User: A phenylalanine flanked by two aspartates marks the site on this target, an ArnR1-like winged helix-turn-helix domain-containing protein from Euryarchaeota.

Target: MTIGKTQVVERKSKGKVLDAMLESLQDLQWHSVEEIEEKSGLPEEKLASILSFFVDFDFISRAGEKSMAKITTLGLRFLALPRE

Starting nanobody: QVQLQESGGGLVQAGGSLRLSCAASGTTFSTNFVGWYRQAPGKEREFVATIFWDGFIKYADSVKGRFTISRDNAKNTVYLQMNSLKPEDTAVYYCAVPIYDDLLDSYWGQGTQVTVSS

The two are predicted to dock like this:
């Protein structure tokens, strides 16, 4: 399933929702998806899409039949990198 | 337009080696992070390796010690050197560049088949 997109977005300021989500997980603990949904206030479909994106790029791990999420060391490192 | 092209796949006996390449246009690897991923038939796509713009590298546990990711910024190309290949490494291998924004886009190559026979 190869998808080619012509949209190029290299500026990191556009990922503010994504950054907030990763920051909520930066304590290195497992969080339930239900907890994340309640705290974020995001619609269920949007949350699922964000979590899938983070799994695809190894920013988070999933467990408990995808009911739990935890930031990875890669996700932590990404949060710490400058994004100008 | 960002375009990614993988190459270097093929058929190889267990214990053998292959080197995959991912050439990019429309973006530069020196300012992004790039990952290698793989998908075997009937399975979910899985992470293999990534290299960040500052040179930090992460490997999946299953390939650690056998695979090496590297980058040639002058050629705008990322490589995956795969040694000590096993039948369970058989998959279509993709390189990808995430577009880190609230639209959740990413660019993926078309993939290159790696088949490891016993």

How are substitutions judged?

Advisor: Every structure and binding outcome here comes from computation rather than experiment. Each step is compared with the template, the best design so far. Numbering runs sequentially along each chain, not by an antibody scheme.

User: What does Y100V do in the binder's CDR3?

Advisor: Y100 lies against target G15, L18, D19, F59 and F78, hydrogen bonding to the side chain and backbone of D19. The substitution is a predicted loss. No reliable pose emerges, probably because valine has neither the ring's reach nor its hydroxyl.

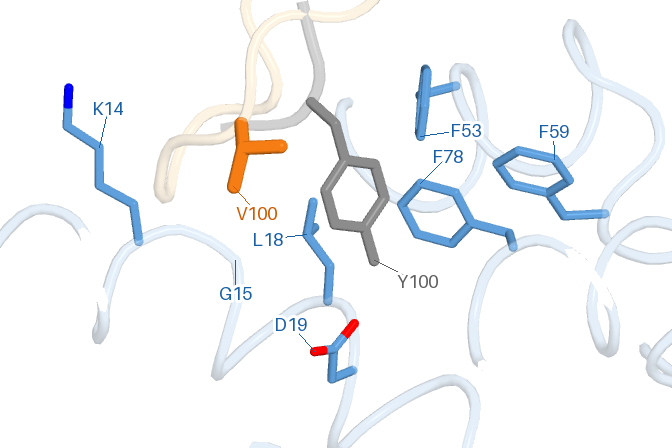
Y100V, with the old side chain gray, the new orange, and target residues including L18, D19 and F78 blue. These views use one predicted model apiece and draw its polar contacts as dashes; the discussion ignores those that don't recur across predictions.

User: And S106L, in the same loop?

Advisor: S106 rests on target F57. Leucine is computed to be unfavorable, and the binder's placement becomes uncertain. The larger side chain may lack room.

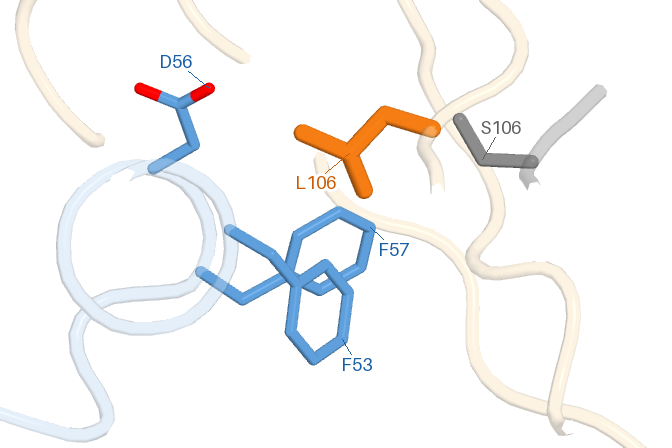
S106L beside target F53, D56 and F57.

User: What if T27H accompanies Y100V?

Advisor: T27, in CDR1, has no stable target contact, while Y100 bonds to target D19. The pair comes out behind in the prediction. With no dependable pose again, histidine apparently cannot make up for the missing tyrosine.

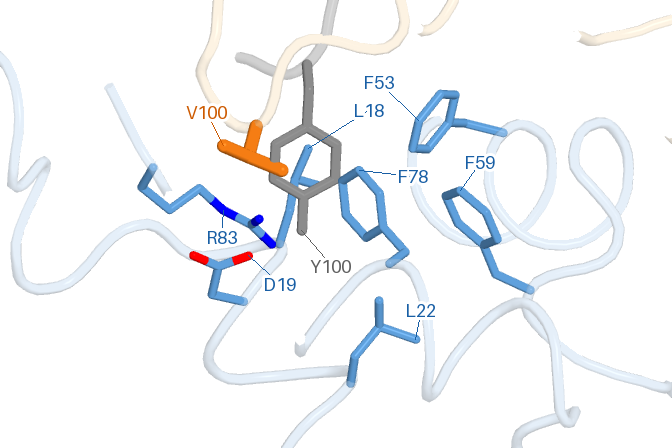
Y100V near target L18, D19, F53 and F78.

User: How about W53L in CDR2?

Advisor: W53 covers target F78 and L81. The prediction is essentially unchanged, so the template stays. Leucine makes no lasting contact, but the binder shifts, bringing its N32 to target L81 and its F47 and K58 to target L74, which may compensate.

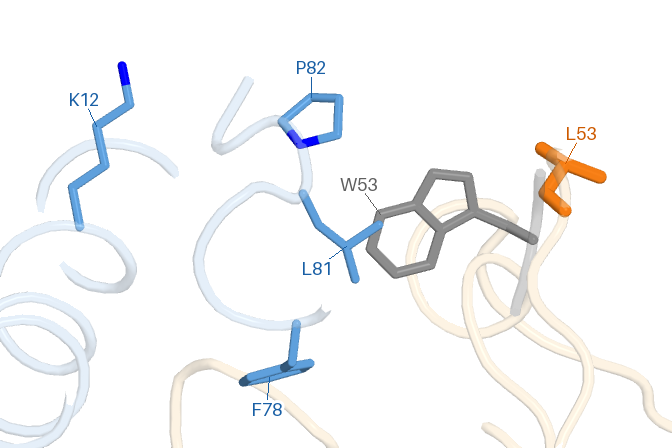
W53L beside target F78 and L81.

User: What about its neighbor, F52W?

Advisor: F52 touches target L74, F78 and L81. Tryptophan brings a large predicted gain and enters the template. In a shifted pose, it contacts target F59, L74 and F78 and hydrogen bonds to the F57 backbone, while binder Y37 gains a bond to the target D56 side chain. Indole offers an NH donor that phenylalanine lacks, which may help along with the repositioning.

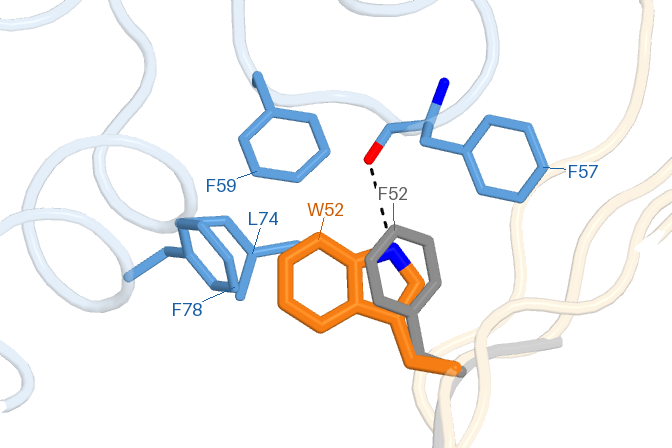
F52W with target F57, F59, L74 and F78, the old binder overlaid on the new pose.

User: What happens with G35L in CDR1?

Advisor: G35 only grazes target F57. The variant is a poorer predicted binder. Leucine reaches F57, but the pose moves: binder T50 leaves that ring, and Y37 bonds to the backbone of target D56 instead of its side chain. The bulk seems to displace useful neighbors.

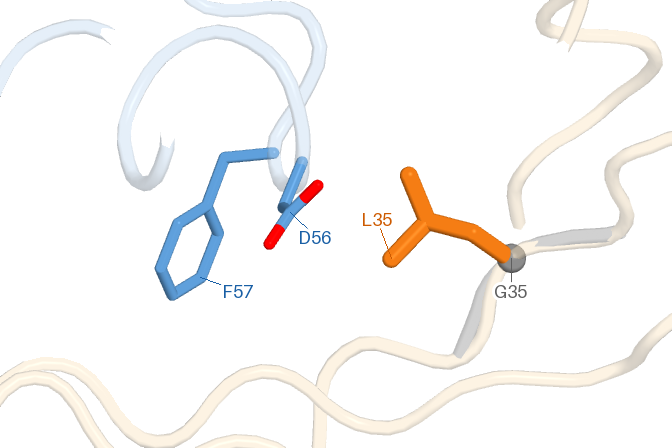
G35L with target D56 and F57, the old binder overlaid on the new pose.

User: And T31M with V34F?

Advisor: In CDR1, T31 has no consistent target partner and V34 just brushes target F57. The calculation strongly disfavors the pair. It yields no trustworthy pose, so contacts cannot explain the result.

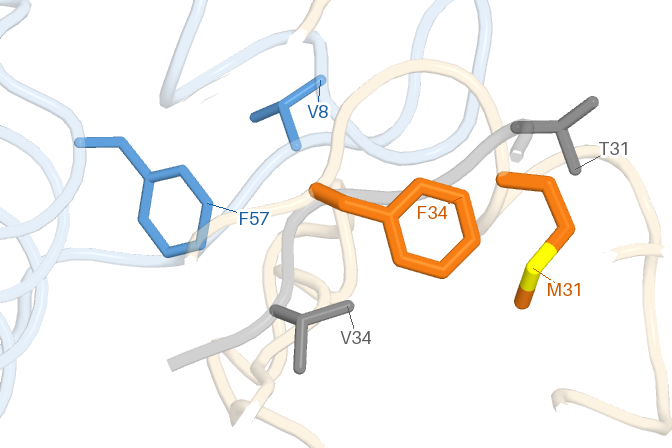
T31M and V34F near target V8 and F57.

User: What about T50L with D102R?

Advisor: T50, in CDR2, sits on target F57. D102, in CDR3, lies along target K14 through V17, hydrogen bonding to that backbone and to K46. The predicted loss is large, and no clear pose remains. Arginine may be repelled by the target's lysines and leucine may crowd F57, but their effects are not separated.

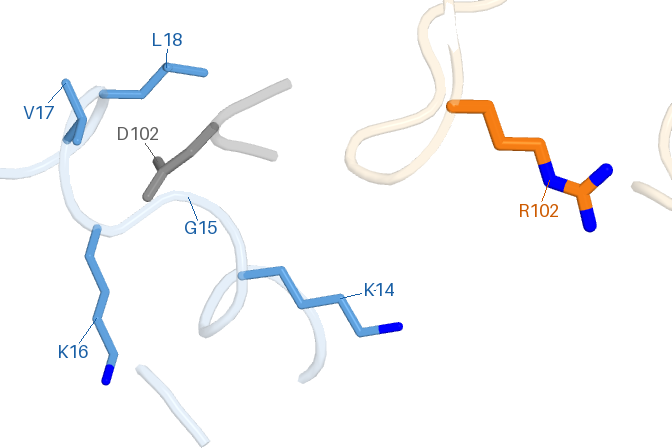
D102R with target K14 through L18, the variant overlaid on the earlier pose.

User: How do T31N and W52S fare?

Advisor: T31 has no regular contact, while W52 meets target F59, L74 and F78 and bonds to the F57 backbone. The pair comes out ahead in the prediction, and both join the template. Serine keeps that bond, N31 touches target G4, and binder T50 gains a bond to the target D56 backbone. A large ring at 52 thus looks dispensable, though neither substitution earns sole credit.

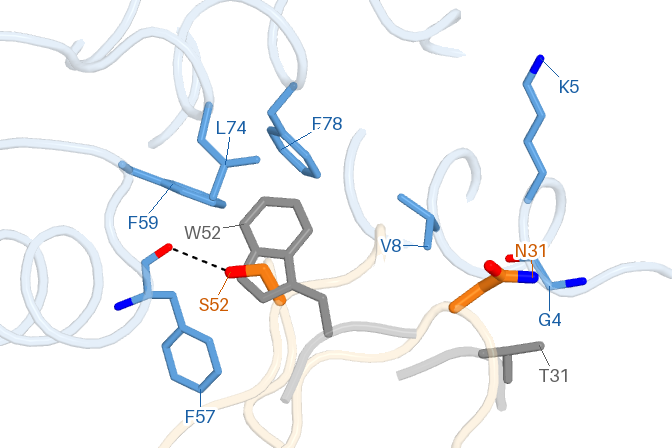
W52S and T31N with target G4, F57, F59, L74 and F78.

User: What do N31R and F56V do?

Advisor: N31 touches target G4, and F56, in CDR2, lies on target D58 and L74. Together they are computed to be unfavorable. Arginine finds no steady partner and valine keeps only L74. The shifted binder also loses the bond from its N32 to target R11, and any of these losses could contribute.

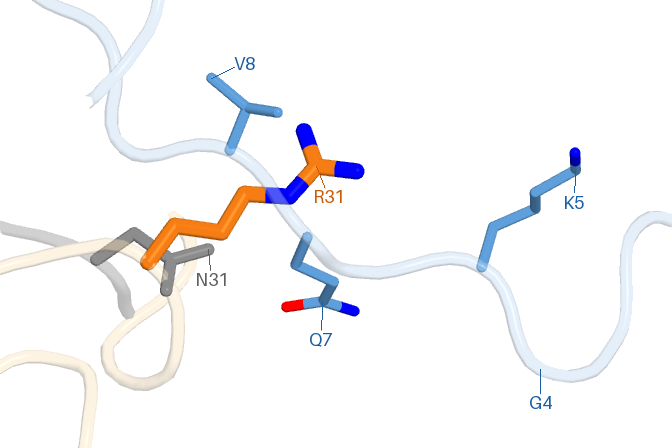
N31R near target G4, K5, Q7 and V8.

User: And F56I alone?

Advisor: From the same contacts with target D58 and L74, this step gives a predicted loss. Like valine, isoleucine keeps only L74 as the pose shifts, suggesting that a branched aliphatic side chain cannot span what the ring covers.

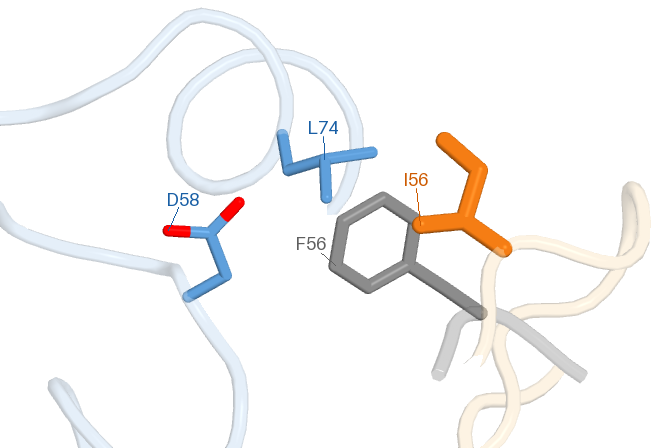
F56I beside target D58 and L74.

User: What about P98L with L104G, in CDR3?

Advisor: P98 contacts target F53 and F57, and L104 contacts target I50 and F53. The calculation disfavors the combination. L98 adds target L18 in an altered pose, but glycine only skims L18, K46 and I50. Removing the leucine at 104 may cost more hydrophobic burial than position 98 adds.

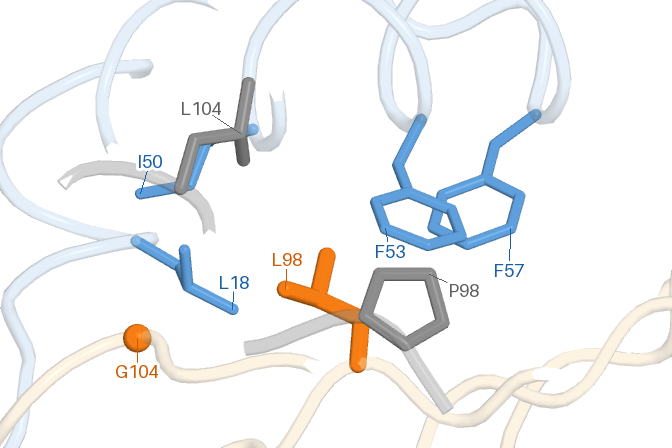
P98L and L104G with target L18, I50, F53 and F57, the old binder overlaid on the new pose.

User: And S52Y with I99P?

Advisor: S52 bonds to the target F57 backbone, and I99, in CDR3, leans on target R11. This variant is a much poorer predicted binder. Tyrosine keeps the bond and touches target F57, F59 and L74, while proline meets target L18 and F53. The bond alone is evidently not enough, perhaps because the binder moves and loses hydrogen bonds to target R11 and the D56 backbone.

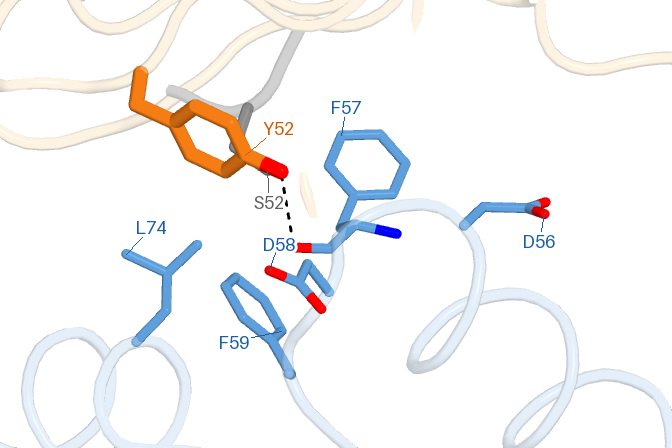
S52Y among target F57, F59 and L74.

User: What does D101W change?

Advisor: D101, in CDR3, rests against target K14. Tryptophan comes out behind in the prediction. It contacts target F53 instead, and binder F33 loses that ring as the pose shifts. Giving up a negative charge near a lysine may also hurt.

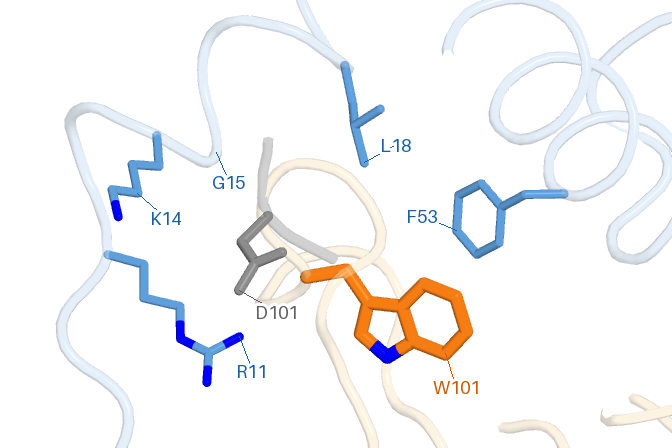
D101W near target R11, K14 and F53.

User: How about T50V?

Advisor: T50 touches target D56 and F57 and hydrogen bonds to the D56 backbone. Valine is computed to be strongly unfavorable. It retains F57, but the bond disappears and the binder shifts. Since valine is nearly threonine's shape, the missing hydroxyl is the likely cause.

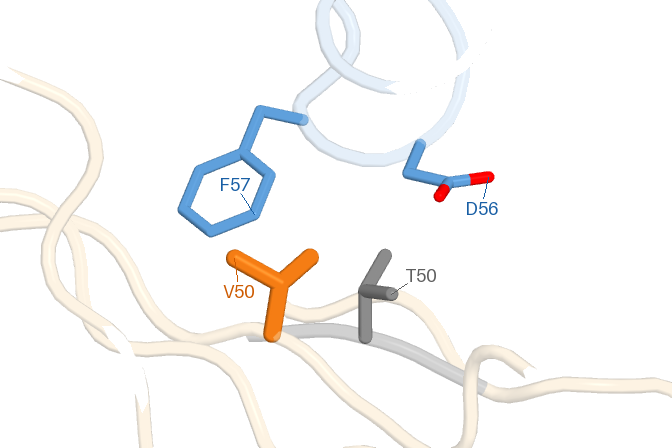
T50V beside target D56 and F57.

User: And K58N with Y100A?

Advisor: K58, in CDR2, touches target D58 and bonds to the V55 backbone. Y100 bonds to target D19 amid L18, F53, F59 and F78. A large predicted loss follows, with no settled pose. Losing tyrosine plausibly matters, as with Y100V, though the lysine's share is unknown.

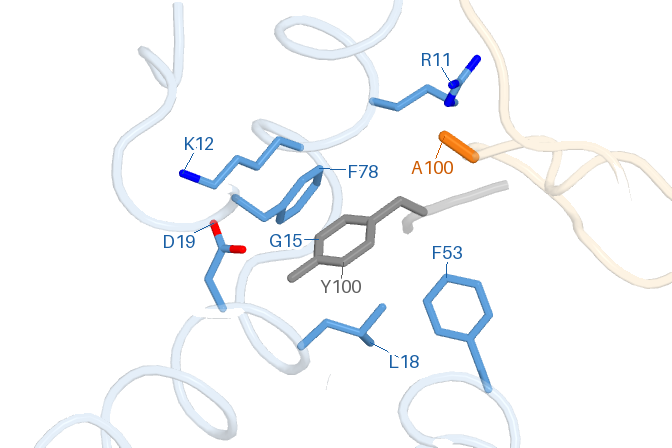
Y100A with target L18, D19, F53 and F78, the variant overlaid on the earlier pose.

User: What about V34W with P98F?

Advisor: V34 scarcely reaches target F57, while P98 sits on target F53 and F57. The calculation favors the pair, which becomes part of the template. F98 meets both rings and W34 remains marginal. Binder W53 gains target R11 and L103 gains target V17 and L42, although binder S52 loses its hydrogen bond. Aromatic packing at 98 is a plausible reason, but neither substitution is tested alone.

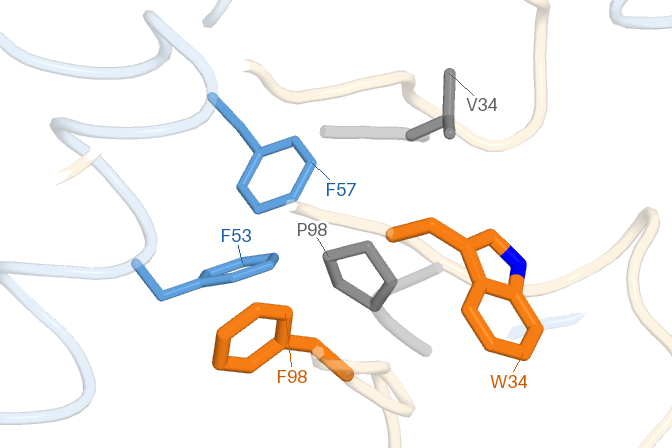
P98F and V34W beside target F53 and F57.

User: What comes of F56D with L103D?

Advisor: F56 touches target L74, and L103, in CDR3, touches target V17, L42 and K46. The prediction stays about level, so neither is kept. The binder's new D56 retains L74 and forms a salt bridge with target R77, while D103 makes only a backbone hydrogen bond to K46. The charge pair may offset the lost packing.

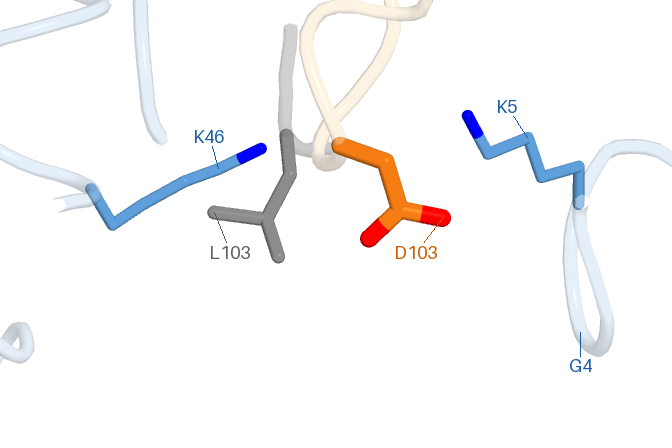
L103D with target G4, K5 and K46, the old binder overlaid on the new pose.

User: And F33L with Y100H?

Advisor: F33, in CDR1, nestles among target F53, F57, F59 and F78, while Y100 bonds to target D19. The pair comes out far behind in the prediction, without a credible pose. Both smaller side chains may underfill this aromatic surface, and histidine may not reach D19.

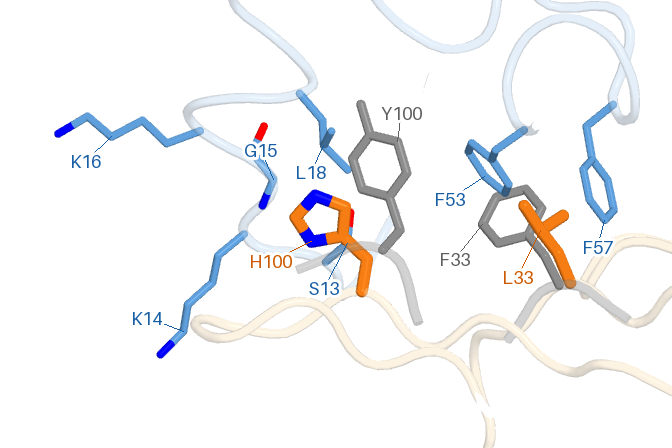
Y100H and F33L with target L18, F53 and F57, the variant overlaid on the earlier pose.

User: Which design is best overall?

Advisor: The template carrying T31N, V34W, F52S and P98F is a far better predicted binder than the start, with a confidently modelled interface.

Its sequence: QVQLQESGGGLVQAGGSLRLSCAASGTTFSNNFWGWYRQAPGKEREFVATISWDGFIKYADSVKGRFTISRDNAKNTVYLQMNSLKPEDTAVYYCAVFIYDDLLDSYWGQGTQVTVSS

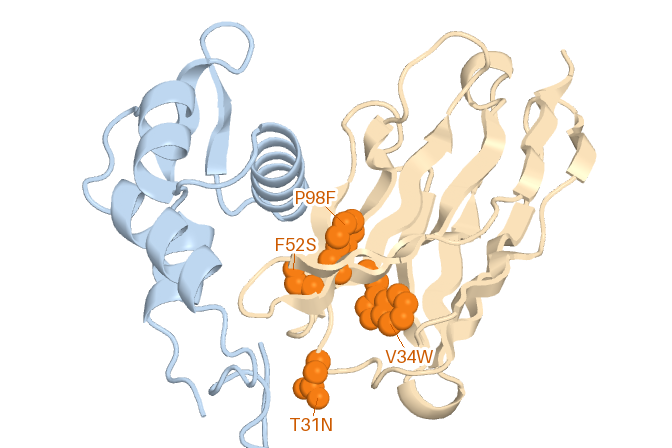
The final complex, target pale blue and binder pale orange, with side chains that differ from the start as orange spheres.

User: What does this target want from a binder?

Advisor: The predictions favor aromatic side chains at binder positions 33, 98 and 100 against the target's cluster of F53, F57, F59 and F78, with leucine at 104 covering target L18, I50 and F53. They also favor hydrogen bonds around that hydrophobic patch: binder Y100 to target D19, and binder T50 and Y37 to target D56.

Position 52 accepts tryptophan or, alongside T31N, serine, and position 53 tolerates leucine in the starting design. The calculation argues against replacing binder Y100 or T50, and against leucine at 35 or 106, isoleucine at 56 and tryptophan at 101. Added hydrophobic bulk appears to help only where it leaves the hydrogen bonds to target D19 and D56 intact.